# Interface mutations in a nanobody against a HEAT repeat protein

The target is a HEAT repeat domain-containing protein from Pseudomonadota.

Target sequence: MINSAEEFMRLRSSQIKLEYDRSALEEVPIEVWYELVNDHPDYRQWVIHNKIVPLEILEYLYKIYSSLKLHIARKRKLSVELFERLSDDPDRYVRSIIAINRKTPLPLLERLMRDKVKDVAKSARRSHAERTKPAAPANNA

Starting nanobody, numbered sequentially rather than by an antibody scheme: QVQLVESGGGLVQAGGSLRLSCAASGSGVRLKAMGWYRQAPGKQRELVAAIFPNGRANYADSVKGRFTLSRDNAKNTVYLQMNSLKPEDTAVYYCNVMTLRDYWGQGTQVTVSS

The two are predicted to dock like this:
């Protein structure tokens, strides 16, 4: 467990893999998360990167900092509500990340297959085909 | 589900003070981050301040040092103390619980005259 904002920031900024991996994998008390997201802007993306970060913290960051939506959209453990909002985001790059996210609910992915931006729709169709079918068929050349 | 009761808006001279309050009720609002947004005519709604259950607050740069956000967890109520008010602070102020749900009340008008 990481028990202070200073410890989290030291571990994240370490050049030692075992140390920066701890910042991605270990529990952090909620009070420390509050401090990191409020007082340490340079570390907000690394709060999102942590595998155990509470959904409440992700929702706060989603509402307050629009630039962090790209980082949030990459996470596999999002609520259905977060997936819905990110899949309908006005920023095509956010929708593109959701289209390639392996955990995006299939109904949302199917809507993205008809996205107004061609690159988003193409990515969604590719992802949908991969997720709804067995391994790709052999080349019929 | 969630109810927000906003109060404290009004008309005030430049340099004056107002205190807004917002009492939250309903399931799922206890111990959540809460805050205030504002929207001036013809402008986008913007965050003014947010506060976590432990009292740690974040402020927009335009209000730092002039506004103080506080909370009373027993009453599920947040207070925005607005000091040294300027005409550019004129807006409708909206309380919000920082969840994905977009509960926006009617807001409370703050008007700062010269």
């Amino acid at each position: 467990m990481i028990n202070s904002a200073e410890e989290f920031m030291r571990l994240r900024s370490s050049q030692i893999k075992l140390e920066y991996d701890r910042s991605a994998l270990e529990e952090v008390p909620i009070e420390v998360w509050y401090e990191l997201v409020n007082d340490h802007p340079d570390y907000r993306q690394w709060v999102i990167h942590n595998k155990i970060v509470p959904l409440e913290i992700l929702e706060y960051l989603y509402k307050i900092y629009s630039s962090l939506k790209l980082h949030i959209a990459r996470k596999r453990k999002l609520s259905v509500e977060l997936f819905e909002r990110l899949s309908d985001d006005p920023d095509r790059y956010v929708r593109s990340i959701i289209a390639i996210n392996r955990k995006t609910p299939l109904p949302l992915l199917e809507r993205l297959m008809r996205d107004k931006v061609k690159d988003v729709a193409k990515s969604a169709r590719r992802s949908h085909a991969e997720r709804t079918k067995p391994a790709a068929p052999a080349n019929n050349a | 589900q969630v109810q927000l009761v906003e109060s404290g808006g009004g008309l005030v001279q430049a340099g004056g003070s107002l205190r807004l309050s917002c009492a939250a009720s309903g399931s799922g609002v206890r111990l959540k981050a809460m805050g205030w947004y504002r929207q001036a005519p013809g402008k986008q709604r913007e965050l003014v301040a947010a506060i976590f259950p432990n009292g740690r607050a974040n402020y927009a740069d335009s209000v730092k040092g002039r506004f103080t956000l506080s909370r009373d967890n027993a009453k599920n109520t947040v207070y925005l103390q607005m000091n040294s008010l300027k005409p550019e602070d004129t807006a409708v102020y909206y309380c919000n619980v920082m969840t994905l749900r977009d509960y926006w009340g009617q807001g409370t008008q703050v008007t700062v005259s010269s």

Nothing here rests on measurement; every structure and every effect on binding is predicted.

## CDR1, CDR2 and CDR3 against the target helices

The first variant combines A33I in CDR1 with A57L in CDR2. In the starting design, which is the initial incumbent, binder A33 rests against target Y60, and the backbone of binder A57 hydrogen-bonds to target N38. It seems from the prediction that this variant binds less strongly than the incumbent, and it is set aside. I33 still meets target Y60, but L57 finds no lasting partner, and the nanobody shifts, separating its framework residue L47 from target I64 and its F52 from target V37. Added bulk may displace the binder, although neither mutation can be blamed individually.

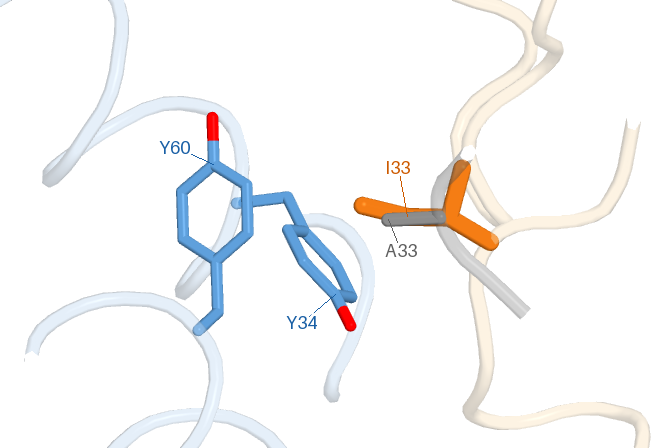
A33I beside target Y34 and Y60, with the old side chain in gray, the new one in orange and the target's residues in blue. Each close-up shows one of several predicted models, with close polar atoms joined by dashes; the discussion ignores those that don't recur across predictions.

The next variant pairs R30S in CDR1 with N54S in CDR2. Binder R30 has no persistent target contact, whereas N54 hydrogen-bonds to target E31 and lies against both E31 and Y34. The computed consequence is that binding worsens sharply. No reliable bound arrangement emerges, so new contacts cannot be assigned. Serine may be too short to reach target E31 in this orientation, but an indirect role for binder R30 is also possible.

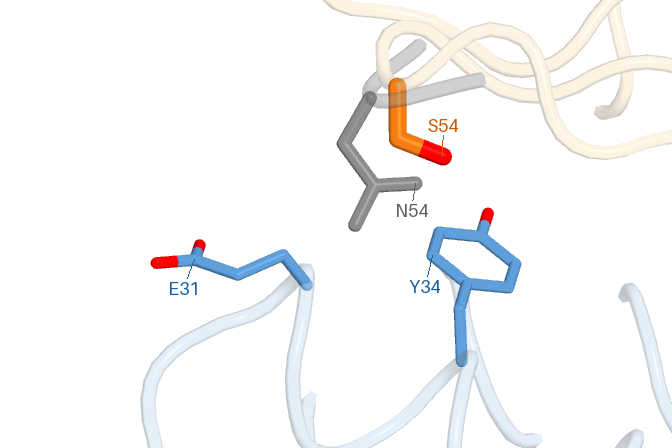
N54S shown with target E31 and Y34.

F52E and T99D introduce acidic side chains into CDR2 and CDR3. Binder F52 sits on a hydrophobic patch of target Y34, V37 and Y60, while the T99 backbone hydrogen-bonds to target K63. Against this target, the pair has essentially no predicted effect, and the incumbent stays. E52 still touches target Y34 and forms a hydrogen bond to N38; D99 keeps the backbone bond but approaches the like-charged target E59. Elsewhere, binder R101 gains a backbone hydrogen bond to target K63, while binder A57 and N58 lose their bonds to target N38 and Y65. Gains and losses plausibly cancel.

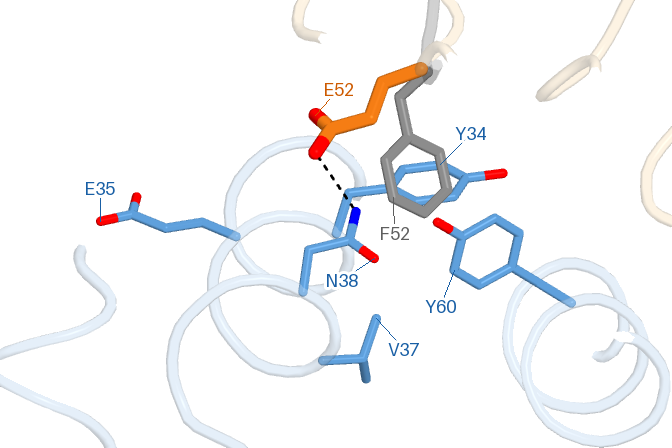
F52E among target Y34, E35, V37, N38 and Y60.

N54I and D102E alter the asparagine that bonds to target E31 and the CDR3 aspartate that forms salt bridges with target K63 and R85. The prediction gives their effect on binding as strongly unfavorable, with no dependable placement of the nanobody. Isoleucine cannot make a side-chain hydrogen bond, and glutamate keeps the charge but carries it farther from the backbone. Either change could be responsible.

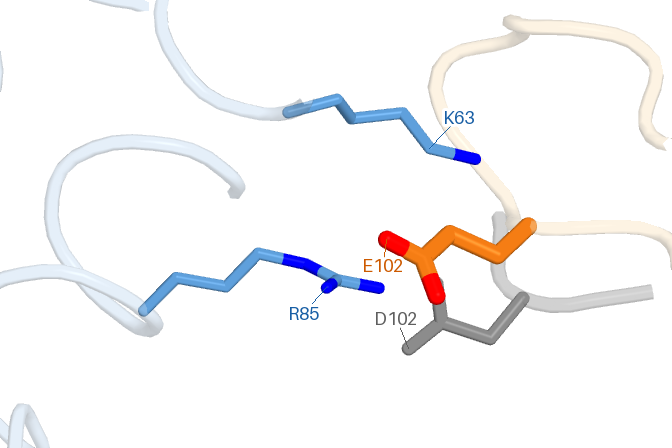
D102E near target K63 and R85, with the variant superimposed on the earlier design's pose.

N54Y is combined with N96D in CDR3, replacing asparagines that hydrogen-bond to target E31 and K63, respectively. In the model, this variant seems to bind far less strongly than the incumbent, and its position on the target is uncertain. Aspartate might be expected to suit a neighboring lysine, which casts suspicion on the bulky tyrosine. Every replacement of binder N54 so far accompanies a large loss, suggesting that this orientation depends on it, though each comes with a second mutation.

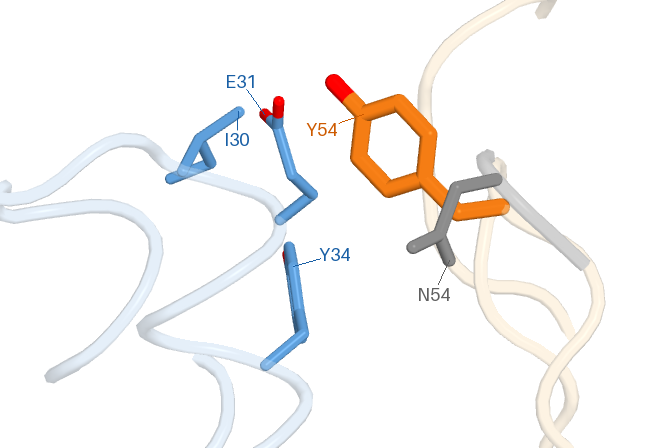
N54Y shown with target I30, E31 and Y34.

## CDR1 and CDR2 around target Y34, N38 and Y60

K32L changes a CDR1 lysine that only grazes target E56. Its modelled consequence is that binding worsens. L32 settles against target Y34 and Y60 as the nanobody moves. Binder L31 gains contact with target Y34, and the backbones of binder L31 and A33 bond to target N38 and Y60, respectively. In exchange, binder F52 leaves target Y34 and V37, and binder L47 leaves target I64. Leucine suits the aromatic surface, but the new contacts apparently fail to repay those surrendered.

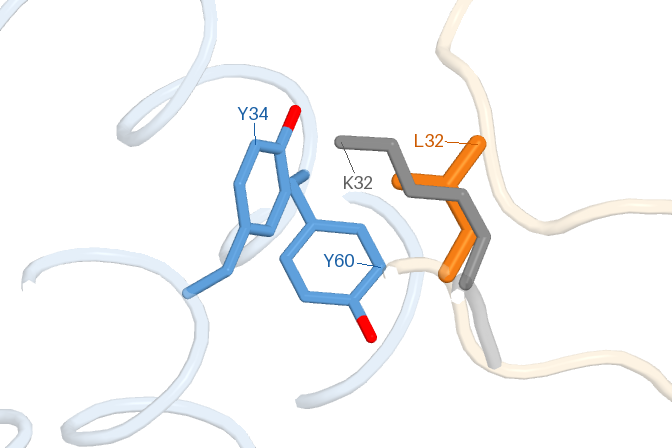
K32L beside target Y34 and Y60, with the old binder superimposed on the new pose.

F52S and P53L change adjacent CDR2 residues: the phenylalanine on target Y34, V37 and Y60, and the proline against target Y34. For this target, the combination is predicted to be unfavorable. S52 hydrogen-bonds to target N38 and L53 maintains the contact with Y34, while binder A57 loses its backbone bond to target N38. A small serine covers little hydrophobic surface, and removing proline may loosen the loop; the two effects cannot be separated.

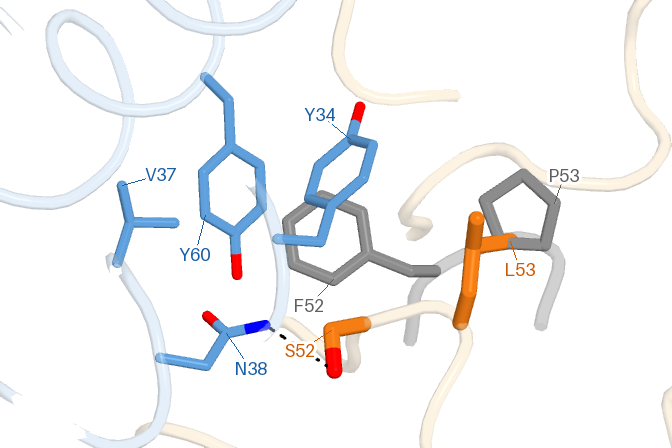
F52S and P53L with target Y34, V37, N38 and Y60.

F52L and R56K preserve hydrophobicity and positive charge, respectively. Binder F52 occupies the same patch, while R56 lies along target E35 and N38 and forms salt bridges with E35 and D39. The calculation puts their effect on binding as strongly unfavorable and yields no trustworthy complex. Lysine may fail to reproduce arginine's broad bonding geometry, or leucine may fit poorly among the tyrosines. Chemically conservative mutations are therefore not necessarily harmless.

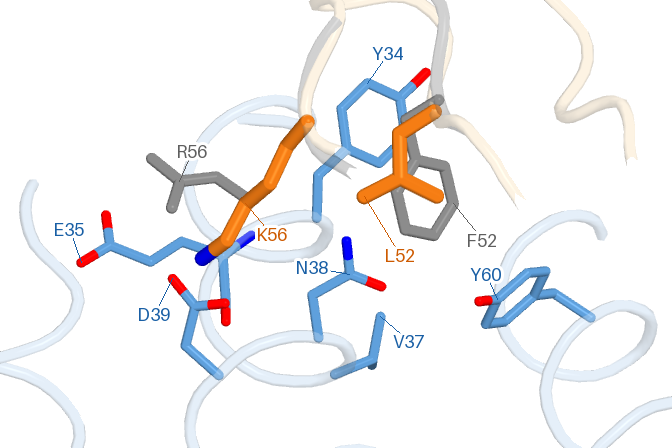
F52L and R56K near target Y34, E35, V37, N38, D39 and Y60, with the variant superimposed on the earlier design's pose.

F52Y adds only a hydroxyl to the ring that contacts target Y34, V37 and Y60. It seems from the prediction that this variant binds more strongly, and it becomes the incumbent. The nanobody repositions, with Y52 now against target N38 and hydrogen-bonded to target R44. Binder L31 and K32 take up contact with target Y34, and the L31 backbone bonds to target N38. Binder A33, L47 and P53 lose their packing against target Y60, I64 and Y34, respectively. The CDR1 gains resemble those seen with K32L, but here the hydroxyl may give the displaced ring a suitable polar site.

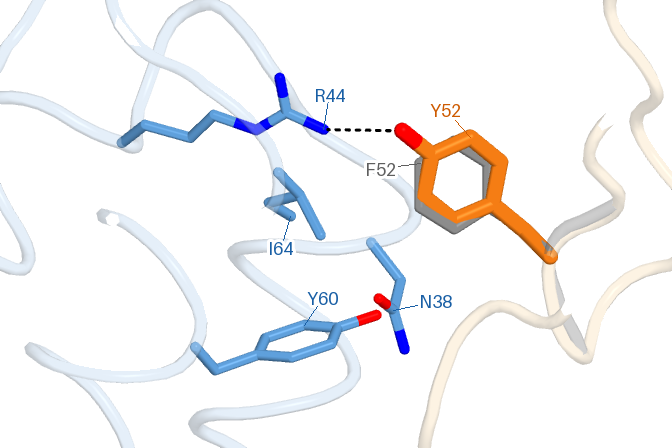
F52Y with target N38, R44, Y60 and I64, the old binder being superimposed on the new pose.

## CDR3 near target E81

R101D, made with Y52 in place, reverses the charge of a CDR3 arginine that forms a salt bridge with target E81. The predicted consequence is that binding worsens greatly, and the nanobody can no longer be placed with confidence. Because this mutation stands alone, the loss belongs to position 101. The likely cause is that attraction to the target glutamate becomes repulsion.

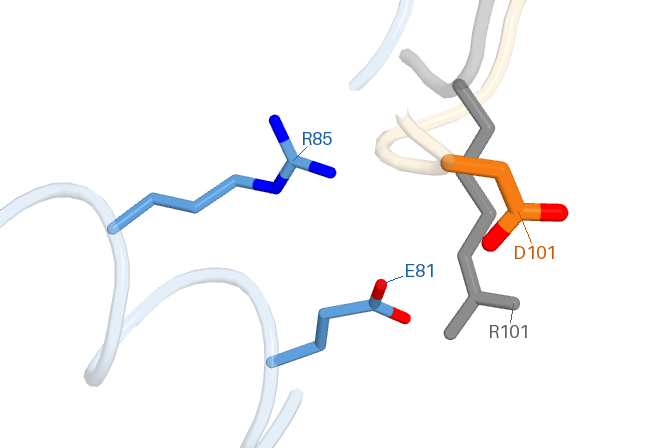
R101D shown with target E81 and R85.

## CDR1 and CDR2 from target I30 to I64

G28R and A33V both lie in CDR1. Binder G28 makes no sustained contact, and the A33 backbone now hydrogen-bonds to target Y60. Against the target, this pair is computed to be favorable, and both mutations are carried forward. R28 lies against target I30 and E56 and forms a salt bridge with the latter, while V33 preserves the backbone bond. Binder Y52 also gains a hydrogen bond to target Y65, and binder P53 meets target N38. The arginine's reach and charge offer the most evident explanation, although valine may contribute.

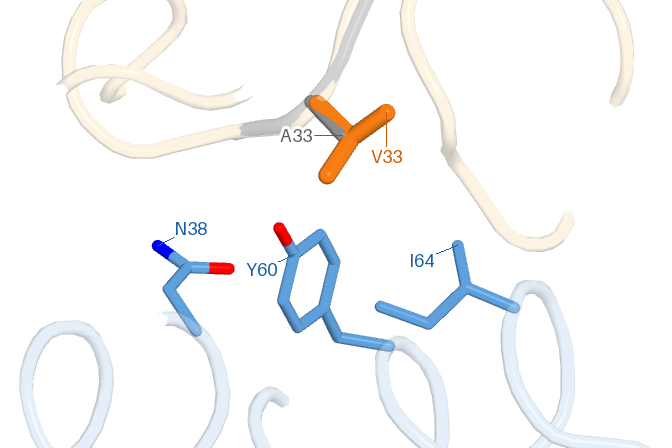
A33V beside target N38, Y60 and I64.

L31R and P53D place charges in CDR1 and CDR2. Binder L31 rests on target E31 and Y34 and bonds through its backbone to N38, which binder P53 also touches. The prediction gives the effect on binding as strongly unfavorable, leaving no credible arrangement to inspect. Both sites may need nonpolar packing, and the new aspartate could also be repelled by target E35 and D39.

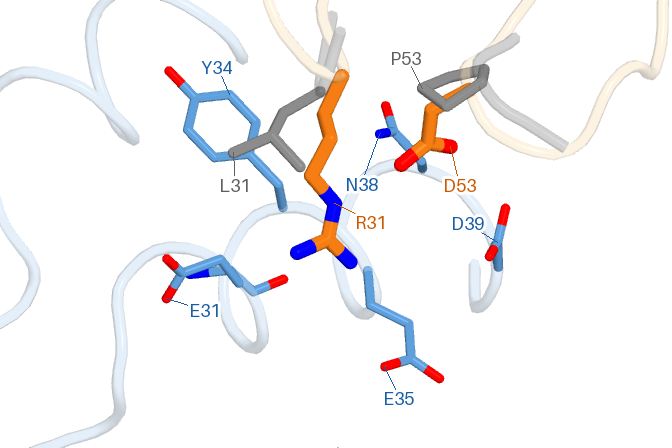
L31R and P53D near target E31, Y34, E35, N38 and D39, with the variant superimposed on the earlier design's pose.

R28G and Y52W remove the arginine contacting target I30 and E56 and enlarge the ring that touches target N38 and bonds to Y65. As modelled, the variant seems to bind far less strongly than the incumbent. W52 occupies the hydrophobic surface of target Y34, V37, I57 and Y60, and the nanobody shifts. Early contacts return, including binder L47 with target I64, but binder L31 loses its hold on target E31, Y34 and N38, and G28 has no stable partner. Tryptophan may compete with CDR1 for this surface, although the lost salt bridge could matter as much.

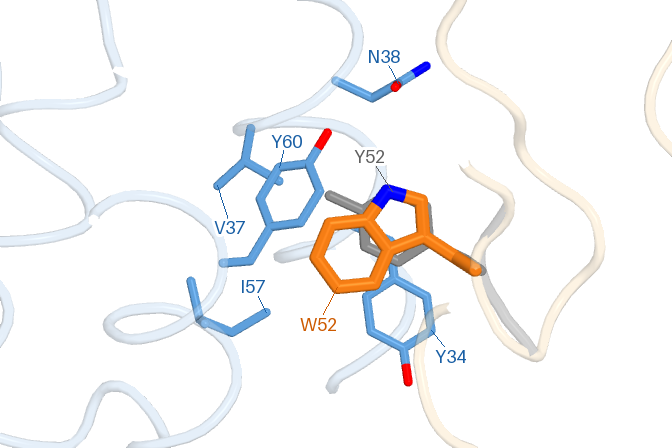
Y52W among target Y34, V37, N38, I57 and Y60, with the old binder superimposed on the new pose.

V33I and N54S enlarge the valine whose backbone bonds to target Y60 and shorten the asparagine that now bonds to target D39. The computed consequence is that binding improves, making this variant the incumbent. I33 retains the backbone bond and reaches target I64, whereas S54 only brushes target D39. Binder Y52 loses its bond to target Y65, but binder R56 is no longer close to the like-charged target R44. Added hydrophobic contact and reduced repulsion may both help. Both new residues appeared earlier in unfavorable pairs, so their value probably depends on orientation or accompanying mutations.

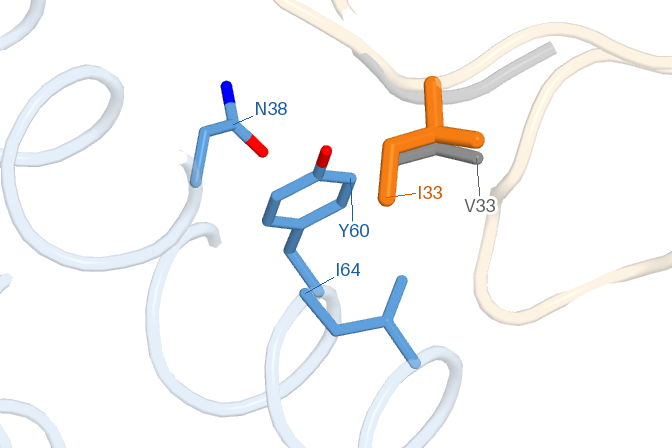
V33I shown with target N38, Y60 and I64.

R28W and I33L replace the arginine against target I30 and E56 and the isoleucine that bonds to target Y60 and touches I64. For this target, the pair is predicted to be strongly unfavorable, with no well-defined complex, and the incumbent stays. Tryptophan cannot preserve the salt bridge, and leucine branches farther from the backbone than valine or isoleucine. Lost charge pairing, altered shape or both may account for the result.

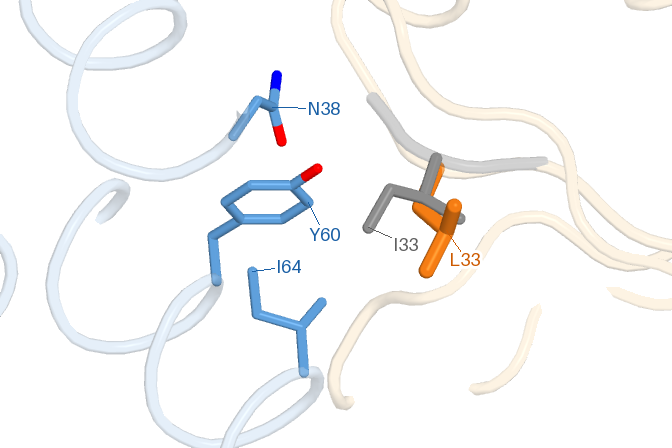
I33L near target N38, Y60 and I64, with the variant superimposed on the earlier design's pose.

## The interface as a whole

The best design carries G28R, A33I, F52Y and N54S. Its interface is modelled with confidence, and its predicted binding is far better than that of the starting nanobody.

Final sequence: QVQLVESGGGLVQAGGSLRLSCAASGSRVRLKIMGWYRQAPGKQRELVAAIYPSGRANYADSVKGRFTLSRDNAKNTVYLQMNSLKPEDTAVYYCNVMTLRDYWGQGTQVTVSS

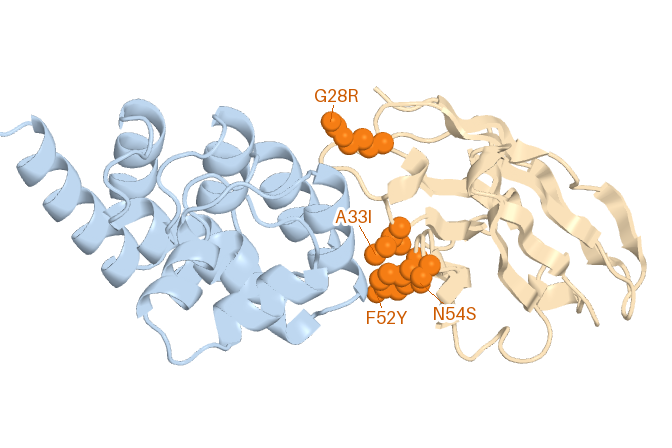
The whole final complex, with the target in pale blue, the binder in pale orange and the side chains that differ from the start as orange spheres.

The predictions favor a binder whose CDR1 spans the target's hydrophobic surface and reaches its acidic edge. This means arginine at 28 for target I30 and E56, leucine at 31 against target Y34, lysine at 32 along target Y34 and Y60, and a β-branched hydrophobic residue at 33 near target I64. In CDR2 they favor tyrosine at 52, the only improvement isolated by a single mutation, with proline at 53 beside it on target N38. Binder R56 bonds to that target residue's backbone, and a small serine is accommodated at 54 in this orientation.

In CDR3, the favored design keeps hydrophobic M98 against target K63 and I64, and L100 among target E59, Y62, E81, L82 and R85, although neither binder position was varied. Complementary charges follow, with binder R101 facing target E81 and binder D102 facing target K63.

The predictions argue most directly against an acidic residue at 101 and, in the starting design, leucine at 32. Paired mutations add less certain warnings against removing the arginine at 28 or 56, charging 31 and 53, placing leucine at 33 or tryptophan at 52, and lengthening the aspartate at 102. New hydrophobic contacts appear to be a poor exchange when they displace a neighboring loop from the target.